# Fitting a minibinder to a haloacid dehalogenase-like hydrolase

How does a small helical protein grip a surface that is both greasy and positively charged? That was the problem at this site on a haloacid dehalogenase-like hydrolase from Actinomycetota, where isoleucine, leucine and alanine lay beside several arginines. All structures and binding outcomes here were computed, and none was measured in an experiment.

The target sequence: MTEAIHIPDVQLVLWDIDGTLVNTAGQGRAAFMQAFEAVLGRPPVLDDVPMAGRTDYAISLDLLRRNGVSQPEELLPRMFEELSTALWQRRDLMAERGHPQPGVREALIEIGGLPRVLQSLVTGNIEPNARMKLAAFGLDRLVDIDIGGYGSGHGARSELVGVARRKALAKHTVRVRAADTILVGDTPLDVDAARAAGARIVAVATGPYTAEELERARPDTVLEDLSDVDALLTALGLDGTGL

The starting 64-residue minibinder: PDRNYSFEELMEMLEEVKNSDLSLEERKEMADFMVIAGKKIKDEKEKAELASALLAYFDELDAQ

Predicted structure:
């Protein structure tokens, strides 16, 4: 009898970027508006289009539709090219005026030292912009960007969780159970995405929503910010696990 | 594990396992085997598709 083949189980922490890991001082939104203007050849009409917690795909379609484009999907490749170009042009201003959220670097380093834990991203950003936002604050080498879920497709945010789990299996030959997947995000949409994916969710009140607003979405935990690494590890279930 | 399996062979194997009388543990062992065998597939699209199917199956098994 040969010994059974066993794929190791690991935990996967999936971070949102904007409002959770970094504050871009508005450069993400500015890059969006610049890209949109380049695609349309005119300034966009902005009627309180919500961006927080949404994918670049969904925001781009919403903006294009609100601005009279009848088949906006045809413009998405151009939109994403312009979006990555726009953020690249703004990268120094973003690094100068933005900041990592409190405690983020220390949290990523501490979690990165744990056995059988992987870290990556579930974000509405297209992948080039996710890389740029993390690189602007020296965070890009603290997570495994190769296994992230990014916002260039039509799928719901919850589907990006499955993408990240699949990439972890492919790259690392590790199994990530849905219940061993933990999202960290700052919007009710992050909570919704985690629930739809069967994952856990730690909500942080470092974005546009207060702790009370986040509690209404019923996350597993709400933290004010990431500055208390021990509280974060407890919330993630990583503080004394059988790692 | 001793030979290279094609994408089509591994997908057929997965369907056979799903329709089998195997125990939960045996199903998990077969799924783990297919993960390892699938890493040898050279076509990246096929490799990704198999990984997605196996992950969905692991989720099914965990729900039982």
């Amino acid at each position: 009898m040969t010994e059974a083949i066993h794929i190791p189980d690991v935990q996967l922490v999936l971070w949102d970027i904007d409002g959770t890991l970094v504050n871009t001082a508005g450069q993400g939104r500015a890059a969006f508006m610049q890209a949109f203007e380049a695609v349309l050849g005119r300034p966009p009409v902005l009627d309180d289009v919500p961006m927080a917690g949404r994918t670049d795909y969904a925001i781009s379609l919403d903006l294009l539709r609100r601005n009279g484009v009848s088949q906006p999907e045809e413009l998405l490749p151009r939109m994403f090219e312009e979006l990555s170009t726009a953020l690249w042009q703004r990268r120094d201003l973003m690094a100068e005026r933005g900041h990592p959220q409190p405690g983020v670097r220390e949290a990523l380093i501490e979690i990165g030292g744990l056995p059988r834990v992987l870290q990556s991203l579930v974000t509405g950003n297209i992948e080039p912009n996710a890389r740029m936002k993390l690189a602007a604050f020296g965070l890009d080498r603290l997570v495994d960007i190769d296994i992230g879920g990014y916002g260039s497709g039509h799928g719901a945010r919850s589907e990006l969780v499955g993408v990240a789990r699949r990439k972890a299996l492919a790259k690392h030959t590790v199994r990530v159970r849905a219940a061993d997947t933990i999202l960290v995000g700052d919007t009710p949409l992050d909570v919704d995405a985690a629930r739809a994916a069967g994952a856990r969710i730690v909500a942080v009140a470092t974005g546009p929503y207060t702790a009370e607003e986040l509690e209404r979405a019923r996350p597993d935990t709400v933290l004010e910010d990431l500055s208390d690494v021990d509280a974060l590890l407890t919330a993630l279930g990583l503080d004394g696990t059988g790692l | 594990p001793d030979r290279n399996y094609s994408f089509e062979e591994l997908m057929e194997m997965l369907e056979e396992v799903k329709n089998s009388d195997l125990s939960l543990e045996e199903r998990k062992e077969m799924a783990d085997f297919m993960v390892i065998a699938g890493k040898k597939i050279k076509d990246e699209k096929e490799k990704a598709e198999l990984a997605s199917a196996l992950l969905a199956y692991f989720d099914e098994l965990d729900a039982q």

The site combined a target loop around I5 and I7, a helical stretch from R165 to K171, and a loop running on to A178. The binder faced it with its second and third helices. Every change below was to the binder, at positions from 27 to 59.

## 1. I36->W, A51->F and F58->Q

We began with binder I36 against target I5 and I7, A51 against target R166, and F58 against target R175. After I36->W, A51->F and F58->Q, predicted affinity held, and the starting design stayed. F51 additionally reached target L169 and A170, while W36 lost target I7, so gains and losses may have cancelled.

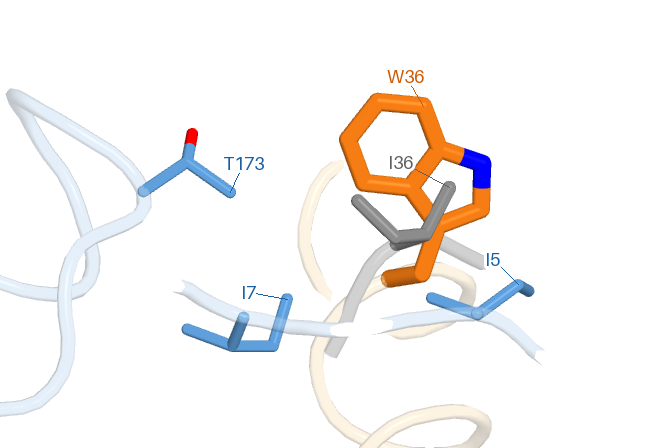
I36->W near target I5, I7 and T173, with the old side chain gray, the new one orange and target residues blue. In every panel, a dashed line is a polar contact in that particular model; some don't hold up in repeat predictions, and the text doesn't count them.

## 2. D32->L, F33->L, F58->Y and D59->M

Binder D32 hydrogen-bonded to the backbone of target I7, F33 and F58 rested on target I5 and R175 respectively, and D59 formed a salt bridge with target R165. This mutant was instructive because it severely impaired predicted binding. It could not be placed reliably, perhaps because leucine and methionine cannot replace the aspartates' polar bonds.

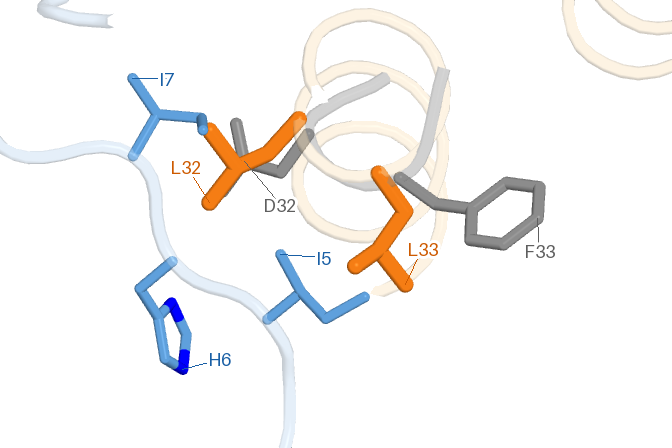
D32->L and F33->L, overlaid on the earlier pose beside target I5, H6 and I7.

## 3. D59->E

D59->E lengthened the acid paired with target R165 by one carbon. The mutant was predicted to perform worse than the best design so far. No dependable binding arrangement emerged, and since the charge was unchanged, reach or flexibility may have mattered in this background.

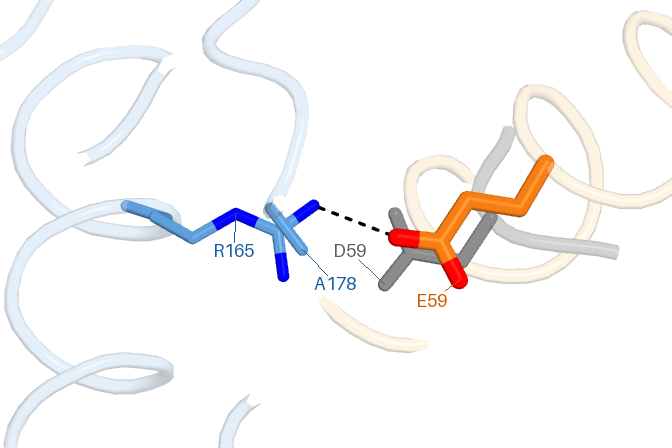
D59->E beside target R165 and A178.

## 4. E29->W, I36->Y and K39->Y

In the second helix, E29 grazed target A4, I36 covered target I5 and I7, and K39 hydrogen-bonded to target T173 and the A170 backbone. With aromatics at all three positions, the binder was expected to bind far less avidly. Its placement was uncertain, and added bulk or the loss of lysine's bonds could have been responsible.

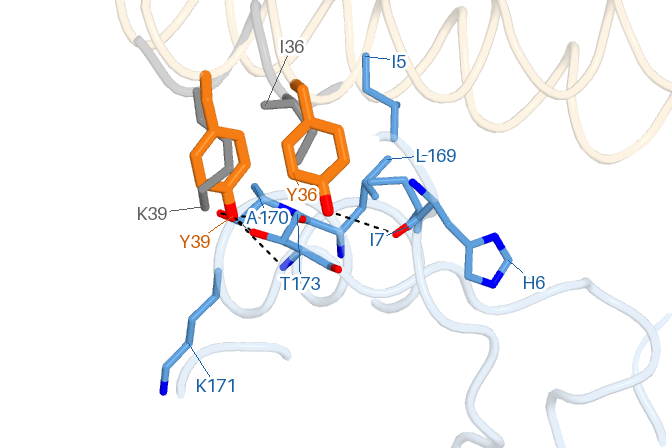
K39->Y and I36->Y near target I5, I7, A170 and T173.

## 5. L55->W

Binder L55, in the third helix, lay against target R165 and R166. L55->W was evaluated, and the computed verdict was strongly unfavorable. No convincing complex formed, which suggested that a space suited to leucine could not hold an indole ring.

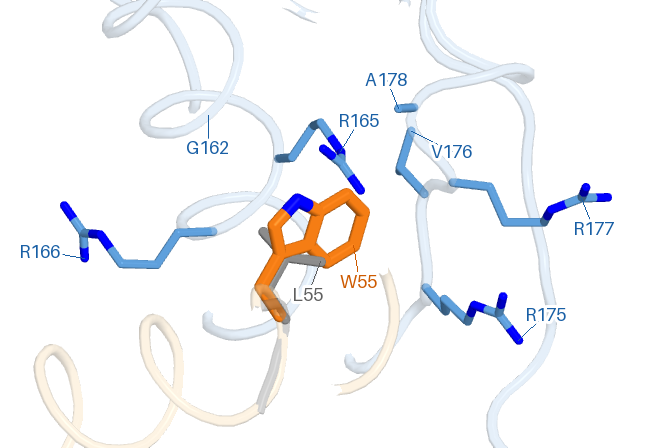
L55->W, overlaid on the earlier pose near target R165, R166 and V176.

## 6. E29->D

Binder E29 only brushed target A4. With E29->D, modelled affinity stayed about level, so we still held the starting design. The shorter acid brushed target H6 instead, as might be expected of a peripheral position.

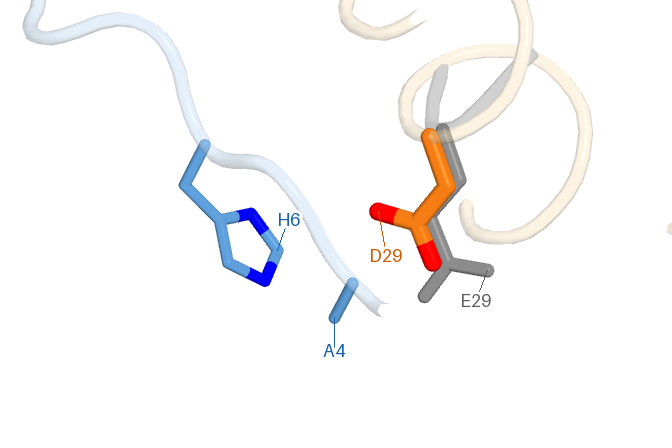
E29->D beside target A4 and H6.

## 7. F58->W

Binder F58 leaned on target R175. F58->W was worth a look because it improved predicted binding, and it was carried forward. Tryptophan met the same arginine, probably offering its long side chain a broader aromatic face.

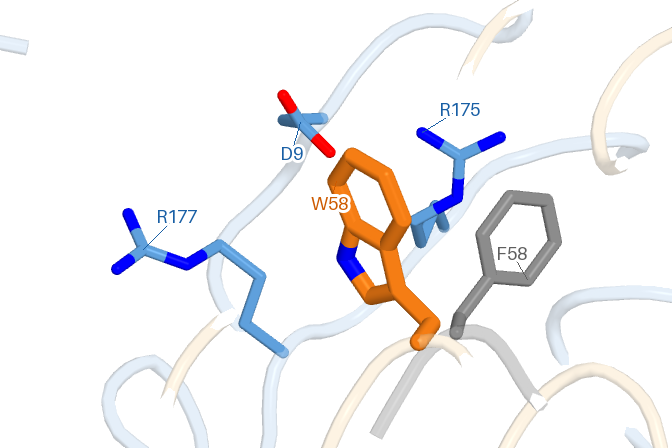
F58->W near target D9, R175 and R177.

## 8. D32->S, S52->E, A56->D and W58->F

Binder D32 now paired with target R175 as well as bonding to the I7 backbone. S52 skimmed target R166, A56 had no steady partner, and W58 lay on target R175. In the prediction, this mutant fared worse than the best design so far. E52 gained packing against target R166, but S32 lost both polar bonds and position 58 lost its larger ring, and either loss could have contributed.

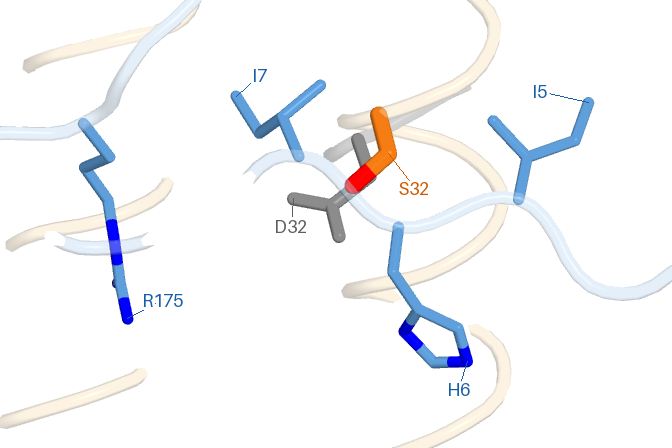
D32->S near target I5, H6, I7 and R175.

## 9. F33->R, V35->I, K39->I and L55->F

Binder F33 touched target I5, V35 sat against target I7 and L169, K39 bonded to target A170 and T173, and L55 met target R165, R166 and L169. With all four replaced, the binder was predicted to hold on much less avidly. No trustworthy structure resulted, so crowding and lost hydrogen bonds remained only guesses.

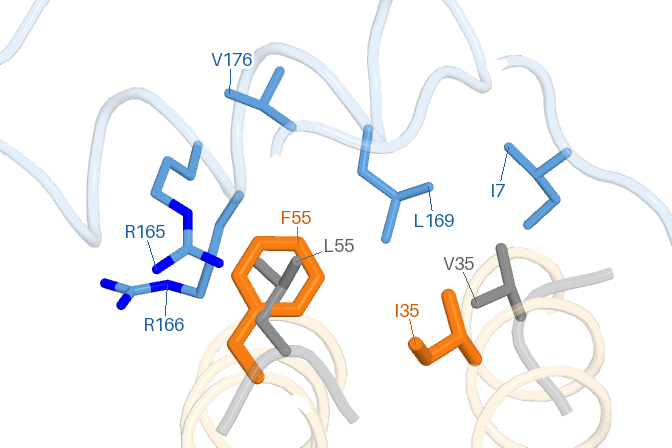
L55->F and V35->I near target I7, R165, R166 and L169.

## 10. A51->Y

The small binder residue A51 reached only target R166. For A51->Y, the predicted effect was strongly favorable, and the change joined W58. Tyrosine also covered target L169 and A170, likely burying nonpolar surface that alanine could not reach. Phenylalanine had made the same contacts in the first mutant, where the accompanying changes may have masked a benefit.

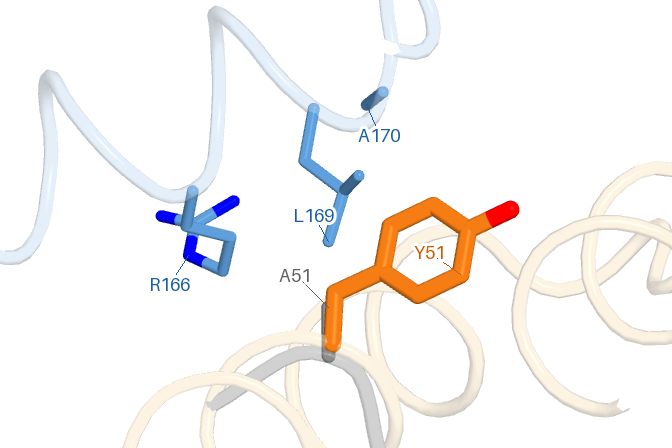
A51->Y beside target R166, L169 and A170.

## 11. R27->K, D32->S, V35->A and Y51->A

Binder R27 had no lasting contact, D32 bonded to the target I7 backbone, V35 touched target I7 and L169, and Y51 lay along the target helix. As a result of these four changes, predicted affinity fell sharply. The backbone bond disappeared, A35 lost target I7, and A51 lost target L169 and A170. Giving up the tyrosine plausibly mattered, although the other changes could also have hurt.

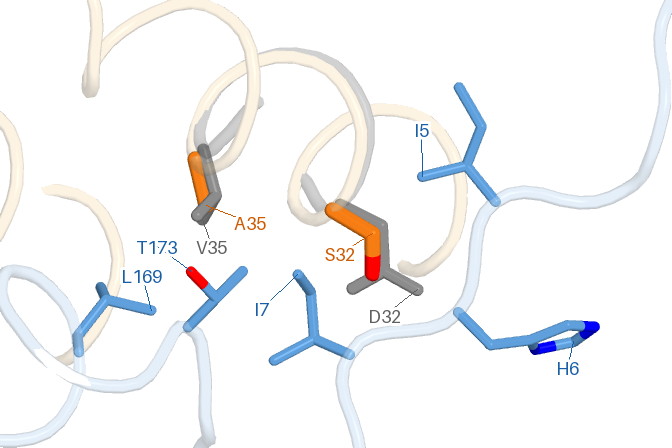
D32->S and V35->A near target I5, I7 and L169.

## 12. K28->Y, D32->S and D59->E

Binder K28 sat near the like charge of target R177, D32 held the target I7 backbone, and D59 paired with target R165. This combination deserved attention because it strengthened modelled binding, and all three changes were kept.

Y28 just grazed target R175, and S32 rested on target I5 and I7 without the backbone bond. E59 kept the salt bridge and added a hydrogen bond to the backbone of target A178. That bond or reduced repulsion may have helped, but D59->E alone had been unfavorable earlier, so no single change could take the credit.

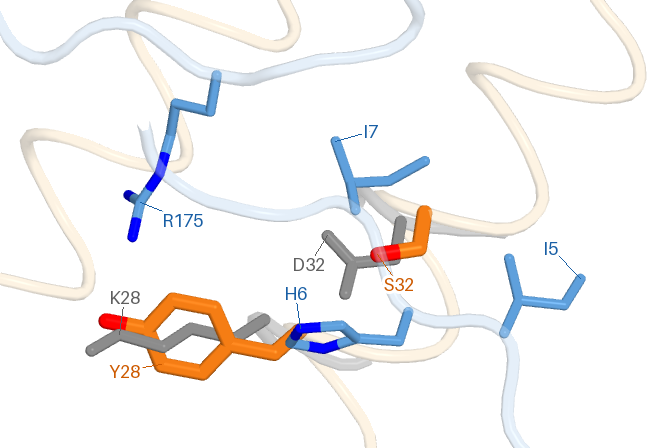
D32->S and K28->Y near target I5, I7 and R175.

## 13. F33->L, V35->I, K39->L and W58->Q

Binder F33 and V35 covered the patch formed by target I5, I7 and L169. K39 bonded to target T173 and the L169 and A170 backbone, while W58 touched target I7, L169 and R175. The mutant's computed performance was far below that of the best design so far. It found no reliable placement, possibly because both lysine's amine and tryptophan's ring were gone.

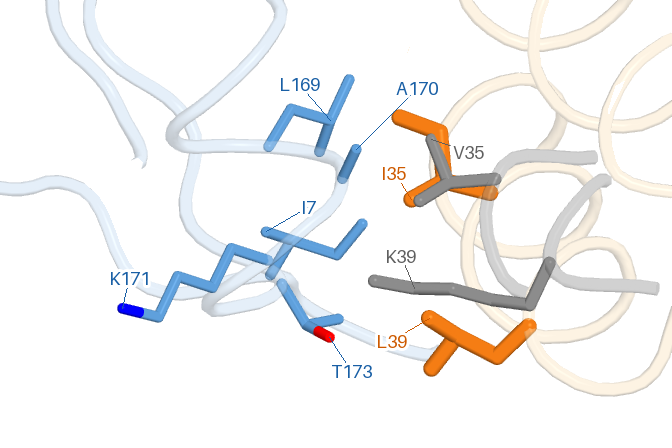
K39->L and V35->I near target I7, L169, A170 and T173.

## 14. A48->L

Binder A48 rested on target R166. With A48->L, the binder was expected to bind much as before, and the change was not kept. Leucine met the same arginine, so its extra bulk apparently added little.

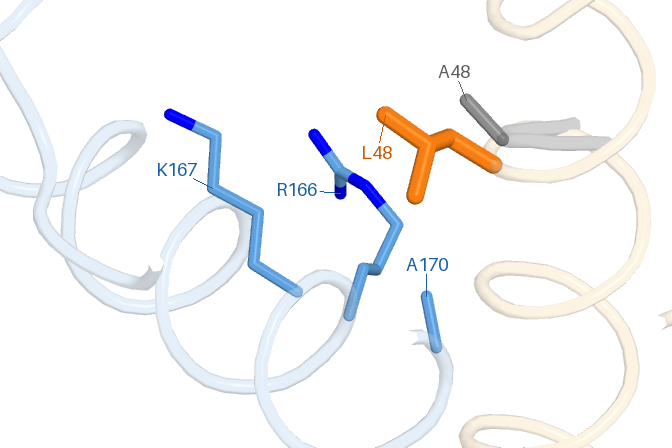
A48->L beside target R166, K167 and A170.

## 15. K39->A, E44->Q, A48->L and W58->F

Binder K39 bonded to the end of the target helix, E44 had no steady partner, A48 touched target R166, and W58 spanned target I7, L169 and R175. The computed call on this mutant was strongly unfavorable. A39 lost contact with the target and F58 lost target L169, while Q44 and L48 found no new partners. Since A48->L alone had been neutral, the losses at 39 and 58 were the likelier causes.

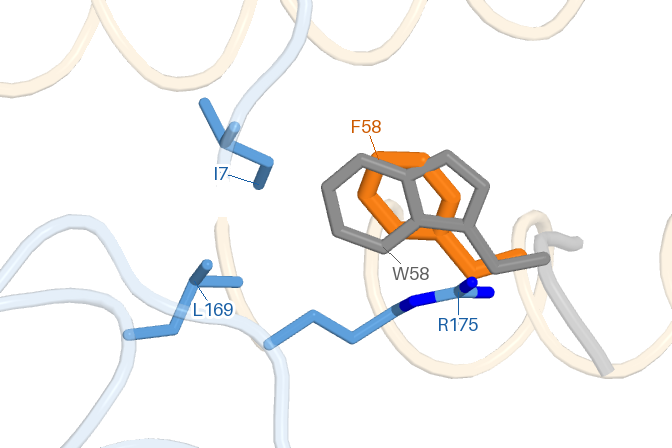
W58->F beside target I7, L169 and R175.

## 16. E44->Y, K47->I, A48->L and S52->E

Binder E44 and K47 made no steady target contact, while A48 touched target R166 and S52 skimmed it. As a result of the four changes, predicted affinity rose, and all were kept. Y44 settled on target A170, which I47 grazed. L48 reached target R166 and K167, and E52 formed a salt bridge with target R166. Wider coverage and charge pairing may have worked together.

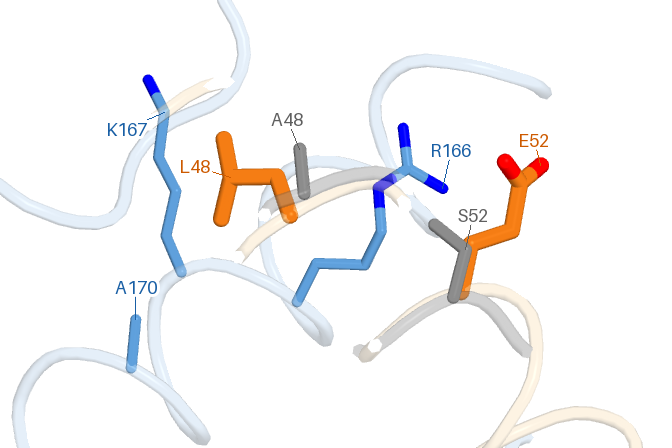
A48->L and S52->E near target R166, K167 and A170.

## What the target wanted

That mutant was the best design overall, predicted to bind far better than the start, with a confidently modelled interface. It carried K28->Y, D32->S, E44->Y, K47->I, A48->L, A51->Y, S52->E, F58->W and D59->E.

The final sequence: PDRNYSFEELMEMLEEVKNSDLSLEERYEMASFMVIAGKKIKDYKEILELYEALLAYWEELDAQ

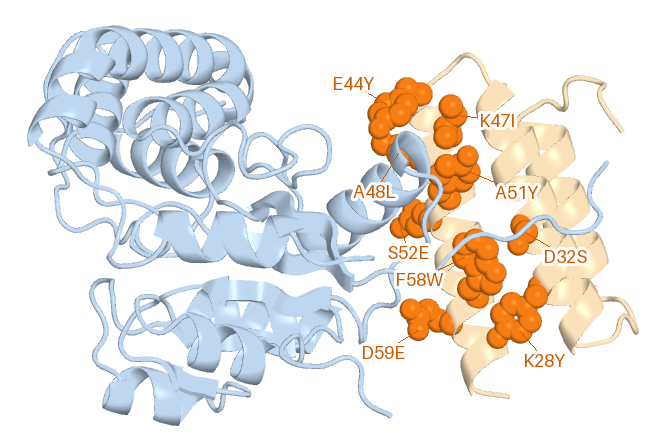
The final complex, with the target pale blue, the binder pale orange and side chains that differ from the start as orange spheres.

The predictions most clearly favored large aromatics at binder positions 51 and 58, each supported by a single change: tyrosine over target L169 and A170, and tryptophan across target I7, L169 and R175. The favored designs also kept nonpolar F33, V35 and L55, with K39 donating hydrogen bonds at the end of the target helix. Around this core, binder acids E52, E59 and D62 paired with target R166, R165 and the R175 and R177 pair, respectively, although their individual benefits were not established.

The predictions argued against tryptophan at binder position 55, and against lengthening the acid at 59 on its own in the starting design. Every mutant that replaced K39 or V35, or gave up W58 or Y51, also fared worse, though always alongside other changes. The favored binder laid rings and aliphatic side chains on the nonpolar patch and met the neighboring arginines with acids.